User: An arginine on a helix of tRNA(Ile)-lysidine synthase from Methanomicrobia marks the site my nanobody faces, beside a stretch of nonpolar side chains.

The target is: MDINERRDRYQNLKQKISRRGSILIAYSGGVDSALLAAVATEVLRENAHCVFLDGPLVPRSAVIDAQRIGHDLGLSLEIMKKSGLSDMIRKNPHDRCYYCKKEDAQILKQRAHERGLSWVADGINLSDMDEHRPGIIASTEEGIIHPFIEAGLTKEDIRNIARKRGYDFWNKPSAACLSSRIPYGKEITEENLRIIEIAEDYLHSRGFLQIRVRLDSRTARIEAEDADLHRITAMRDDIVREFRRLGITYITLDLQGYRSGSMDEVLKG

The starting nanobody is: QVQLVESGGGLVQAGGSLRLSCAASGSISNALFMGWYRQAPGKQRELVAAIFSGGTTSYADSVKGRFTLSRDNAKNTVYLQMNSLKPEDTAVYYCNVILRGEYWGQGTQVTVSS

The two are predicted to dock like this:
Amino acid sequence: MDINERRDRYQNLKQKISRRGSILIAYSGGVDSALLAAVATEVLRENAHCVFLDGPLVPRSAVIDAQRIGHDLGLSLEIMKKSGLSDMIRKNPHDRCYYCKKEDAQILKQRAHERGLSWVADGINLSDMDEHRPGIIASTEEGIIHPFIEAGLTKEDIRNIARKRGYDFWNKPSAACLSSRIPYGKEITEENLRIIEIAEDYLHSRGFLQIRVRLDSRTARIEAEDADLHRITAMRDDIVREFRRLGITYITLDLQGYRSGSMDEVLKG
Amino acid sequence: QVQLVESGGGLVQAGGSLRLSCAASGSISNALFMGWYRQAPGKQRELVAAIFSGGTTSYADSVKGRFTLSRDNAKNTVYLQMNSLKPEDTAVYYCNVILRGEYWGQGTQVTVSS
């Protein structure tokens, strides 16, 4: 995208936000939602309010990071606790993301109504259309607006805008909810989500930044960047000790490395 | 409920042109997304061209400069002008619209003979 076109689309984003009058922002602390929240707060001031939905699928580190970024941006930020997991999400169907987004949208719409805000917006962008389609459909069905799509902004555009504005989150890696660590059709429990979170936090503390612990019953499958694979095997005794302390019996390393959507691979055969 | 009806497919020789039409039974002026996907035998469906809310267009690299997406909101219709067609463009072409929900057309066959 041409630099002049990106600048024009950013100005168009601000105009579209202004015309909405008042907006509740679905805020996760990721690059997209943080930029949207920052721009909406700048344009609408007291008529922009940000809500972070905190529940069992959200790591504690994500809540802490979202609060720091929200404070630095001067957001009107509310943390709303979700009680438990709905039965539909707990069953972990292939289309759980549709149901997750549908449920979240309904909560956010109710909160917007309570606060007298006319619209709910999320940070979905043009680059999300193929990979995140079920969630986009769910939120759109509920009437959630997508200002980045309306303004024609891609993920690359959003990162570049955040970088140019000096926001320290501009290069923050995308995160996925903890449900992606459990095979479809297997029940998601709060106990297993805790095990996954502790295991990933341990690996992060040892310097493995792009890591996933996929959990199936008592078997863990570690996904790491190619550059980290040999270092993980060199640390195998420490890793085995920590994972066994968590109740994990079989500790494995995925030789194909880190990849988003790896749980979907069994659906393809 | 919105229904989508594609037309304009057919058999054409390489280098030729076709114009696909997708007529919607209701207003599409507020659509989040209107576009064309294609699926060749044995391949996964792929995005060809799209118009997003706000008017931004996007094209697959394989069709840039050859295909042009346009719309006529008064007629609730989306068009795909396909020029300089290649045998690799042979596929079933599907119209897709996201409004409050997602809608798909039945598909129209495009066959490009060498």

Advisor: That arginine is target R133, met by binder Y37, N96 and E102. Numbering runs sequentially along each chain, not by an antibody scheme. All structures and binding effects here are computed, and only experiments could confirm them.

User: Binder T56 in CDR2 rests against target G152. How does T56→N compare with the parent sequence, meaning the best design so far?

Advisor: Its predicted affinity falls short, so T56 stays. N56 still meets G152, and binder I98 settles against target T140, but binder Y37 loses its hydrogen bond to target D130. That loss may outweigh the added packing.

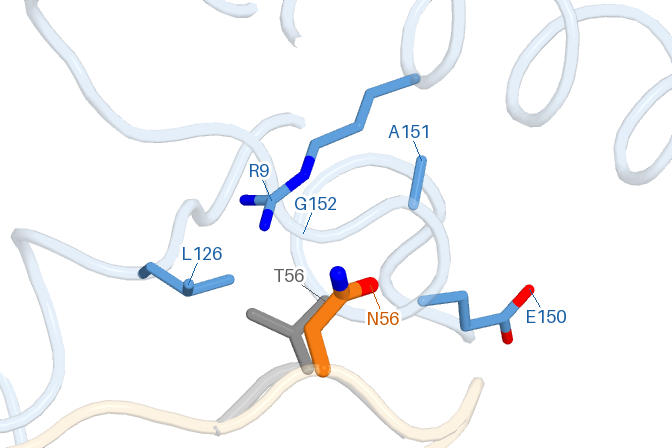
T56→N is shown near target R9, A151 and G152, with the old side chain gray, the new one orange and target residues blue. Dashes in these pictures mark polar contacts in a single prediction; a bond that most other predictions lack is treated as absent in the text.

User: Binder N96 in CDR3 hydrogen-bonds to target R133. What happens to affinity with N96→L?

Advisor: Predicted affinity falls sharply, and no reliable binding arrangement emerges. Leucine's side chain cannot accept a hydrogen bond, so it probably deprives the arginine of a polar partner.

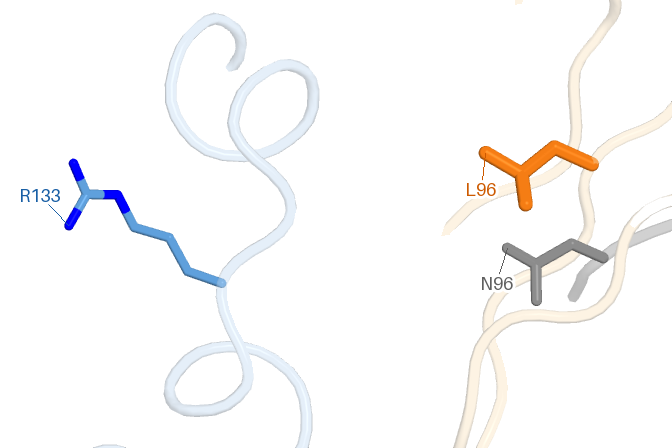
N96→L is shown beside target R133.

User: Binder I98 in CDR3 grazes target M129, R133 and T140. How does I98→E alter recognition?

Advisor: Modelled recognition worsens greatly, leaving the binder's placement uncertain. Glutamate might seem a match for R133, but partly burying a charge near M129 could cost more than any pairing returns.

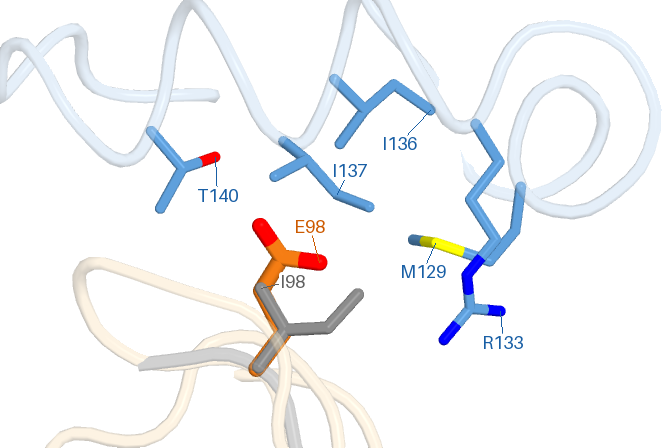
I98→E is overlaid on the parent's pose near target M129, R133 and T140.

User: Binder S53 in CDR2 brushes target I149 and E150, while G101 in CDR3 just reaches target E141. Gain, loss or no change from S53→G + G101→R?

Advisor: A large predicted loss, with no dependable complex to inspect. Glycine may loosen CDR2, or arginine may fit poorly, but this step cannot separate the mutations.

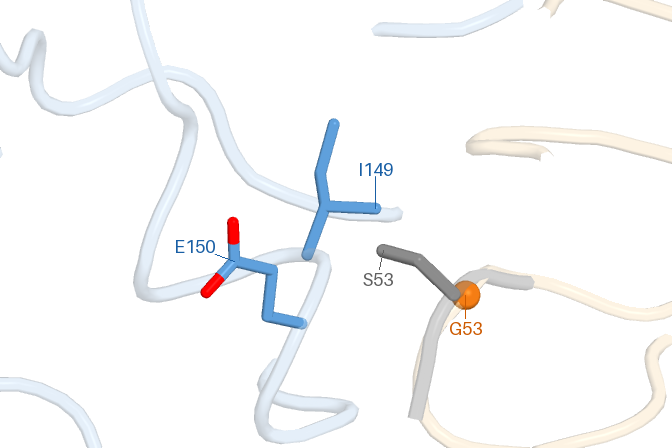
S53→G is shown with target I149 and E150.

User: Binder L32 in CDR1 lies against target H146 and I149. What happens to binding with L32→Y?

Advisor: Binding is expected to deteriorate badly. The new contacts are unresolved, though a bigger, rigid ring plausibly crowds a space that accommodates leucine.

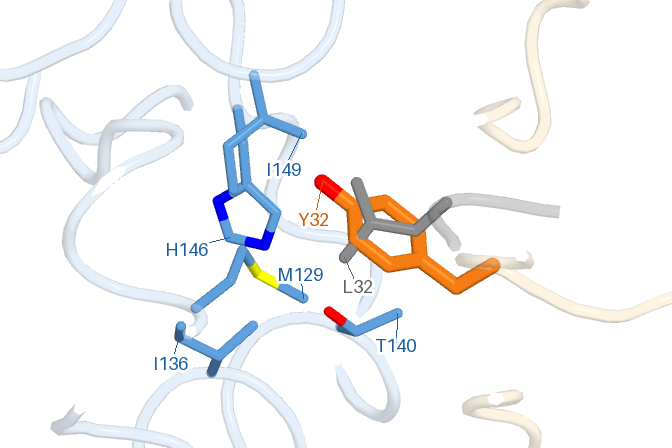
L32→Y is shown among target T140, H146 and I149.

User: Binder F33 in CDR1 touches target M129, and E102 in CDR3 forms a salt bridge with target R133 while leaning on I137. Does F33→V + E102→W tend to improve or spoil binding?

Advisor: It spoils predicted binding severely, and the binder finds no convincing position. Valine offers methionine less surface, and tryptophan removes the charge that pairs with R133. Either could be responsible.

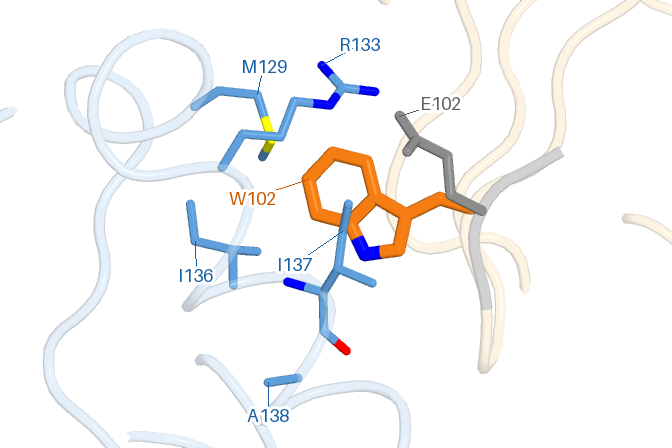
E102→W is overlaid on the parent's pose near target R133 and I137.

User: Binder L32 contacts target H146 and I149, and binder E102 pairs with target R133. How does L32→T + E102→Y compare with the parent sequence?

Advisor: It falls far short in computed affinity, without a trustworthy structure. The salt bridge is again impossible, but threonine is also smaller and more polar than leucine, so the blame may be shared.

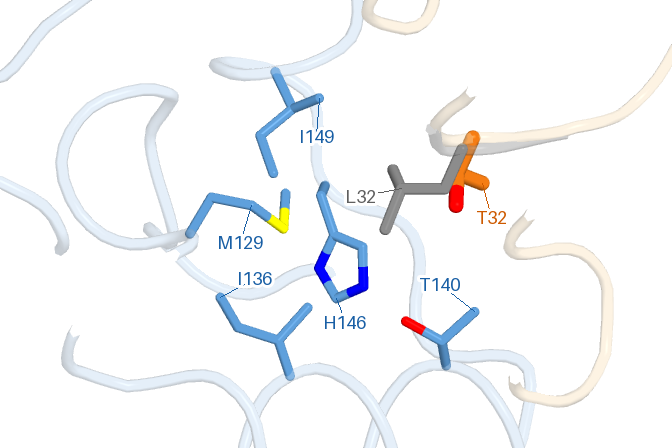
L32→T is overlaid on the parent's pose near target H146 and I149.

User: In CDR2, binder F52 covers target L126, M129 and I149, and G54 skims target E150. What happens to affinity with F52→Y + G54→V?

Advisor: Predicted affinity drops steeply, and how the chains would meet is unclear. The added hydroxyl may suit those nonpolar neighbours poorly, or valine may strain a turn that glycine tolerates.

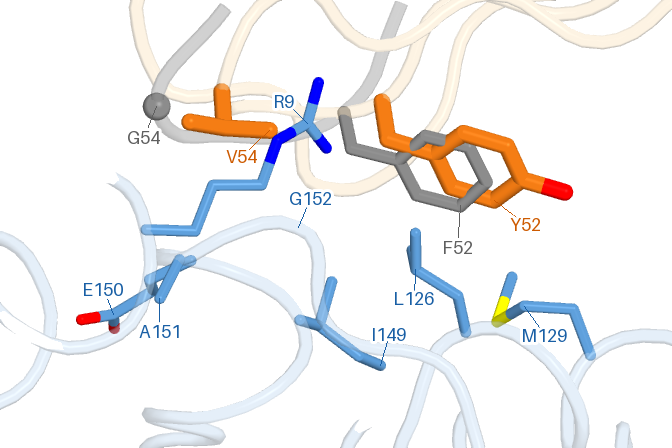
F52→Y + G54→V is shown with target L126, M129, I149 and E150.

User: Binder F33 sits against target M129. How does F33→N alone alter recognition?

Advisor: Recognition becomes much worse in the prediction, which settles on no clear arrangement. This isolated mutation suggests that methionine needs a broad nonpolar partner, which a small amide cannot supply.

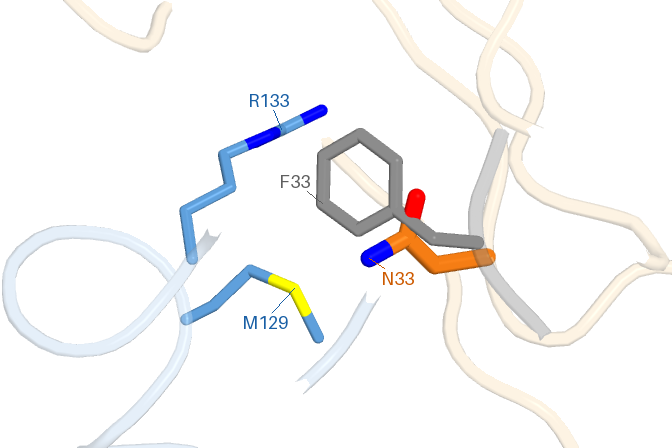
F33→N is overlaid on the parent's pose beside target M129 and R133.

User: Binder G101 has only glancing contact with target E141. Gain, loss or no change from G101→K?

Advisor: A predicted gain, and K101 joins the parent sequence. Lysine lies against E141, probably helping through added surface and complementary charge, although no salt bridge appears. The earlier loss with S53→G + G101→R is therefore unlikely to reflect positive charge alone.

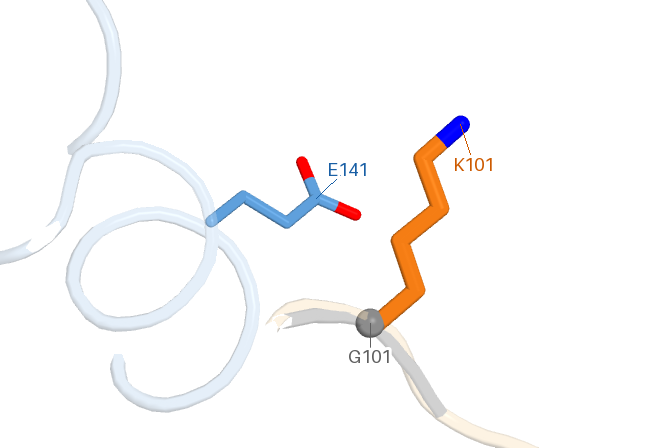
G101→K is shown beside target E141.

User: Binder G54 lightly contacts target I149 and E150, as binder I98 does target M129, R133 and T140. What happens to binding with G54→T + I98→L?

Advisor: Computed binding deteriorates greatly, with no credible placement. Threonine could restrict the CDR2 turn, and leucine's different branching could disturb CDR3, but such faint contacts do not explain a loss this large.

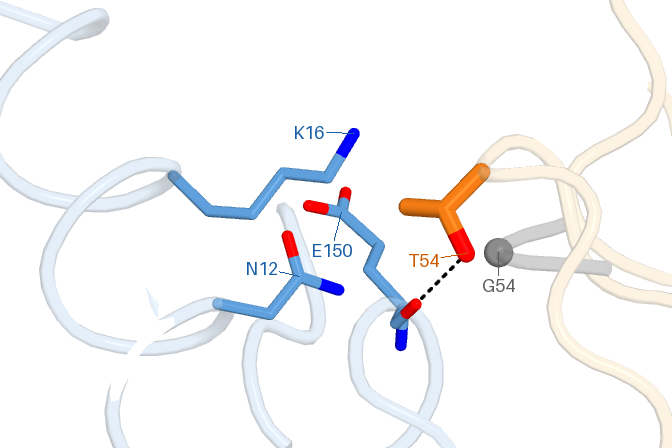
G54→T is shown with target N12, K16 and E150.

User: Binder L32 now nestles against target T140, H146 and I149, while L99 in CDR3 grazes T140. Does L32→P + L99→K tend to improve or spoil binding?

Advisor: It is predicted to spoil binding badly, leaving the interface undefined. Proline may distort CDR1 and sacrifice leucine's packing, though the lysine could also contribute.

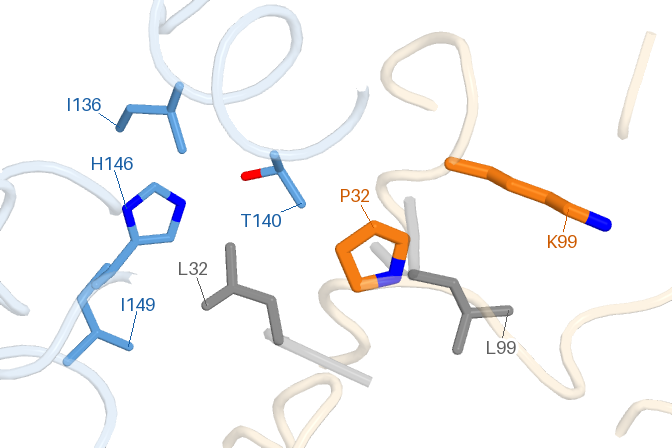
L32→P + L99→K is shown near target T140, H146 and I149.

User: Binder F52 presses against target L126, M129 and I149, whereas T57, also in CDR2, has no steady partner. How does F52→V + T57→I compare with the parent sequence?

Advisor: It outperforms the parent in predicted affinity, and both mutations are kept. V52 meets target I149 and E150, and the backbone of I57 hydrogen-bonds to target R9. Binder F33 gains contact with target L126, binder Y37 bonds to the backbone of target M129, and the backbone of binder L47 bonds to target D130. Meanwhile, binder L32 leaves target H146, and binder T56 leaves target L126 and G152. The smaller valine may let the nanobody reseat itself, but neither mutation can be credited alone.

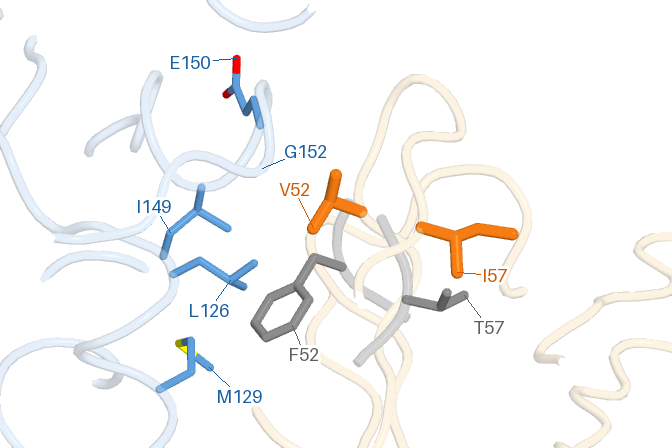
F52→V + T57→I is shown with target L126, M129, I149 and E150.

User: Binder T56 now leans on target R9. What happens to affinity when T56→N enters this parent sequence?

Advisor: Predicted affinity rises, and the mutation is kept. N56 stays against R9 and hydrogen-bonds to the backbone of target A151, while binder G54 and target E150 form a hydrogen bond between their backbones. The same mutation hurt in the first step, so the intervening changes probably put the amide within reach of a partner.

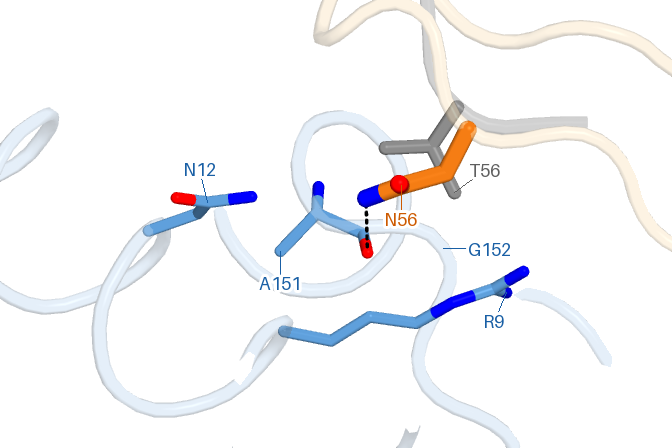
T56→N is shown with target R9, N12, A151 and G152.

User: Which design is best overall?

Advisor: The one carrying F52→V + T56→N + T57→I + G101→K, which is predicted to bind far better than the start, with a confidently modelled interface.

Its sequence is: QVQLVESGGGLVQAGGSLRLSCAASGSISNALFMGWYRQAPGKQRELVAAIVSGGNISYADSVKGRFTLSRDNAKNTVYLQMNSLKPEDTAVYYCNVILRKEYWGQGTQVTVSS

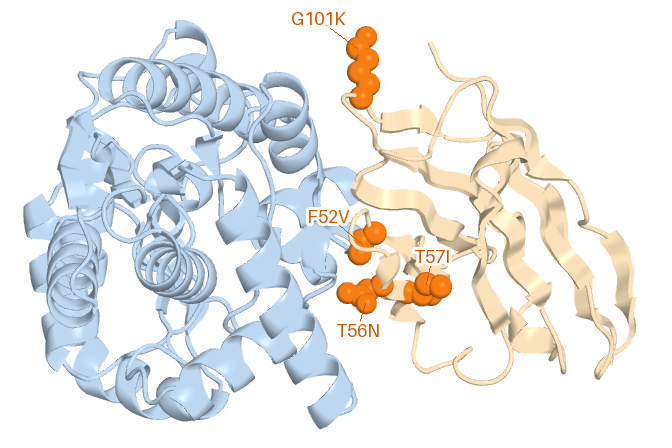
The whole final complex shows the target in pale blue and the binder in pale orange, with side chains that differ from the start as orange spheres.

User: What does this target want from a binder?

Advisor: The predictions favor polar partners around target R133: hydrogen bonds from binder Y37 and N96, and an acid at 102. Binder R45 puts a like charge nearby, an untested liability. Across target L126, M129 and I149, they favor nonpolar cover from binder L32, F33 and V52, the valine accompanied by I57. In that setting, an amide at binder 56 and glycine at 54 help CDR2 bond to the target backbone at A151 and E150, while binder I57 and S58 hold target R9. Near target E141, they favor binder R100 with lysine at 101.

They argue against leucine at binder 96, an acid at 98, a bulky ring at 32 and a small polar residue at 33. Replacing binder G54 or E102 also looks risky, although that evidence comes only from paired mutations.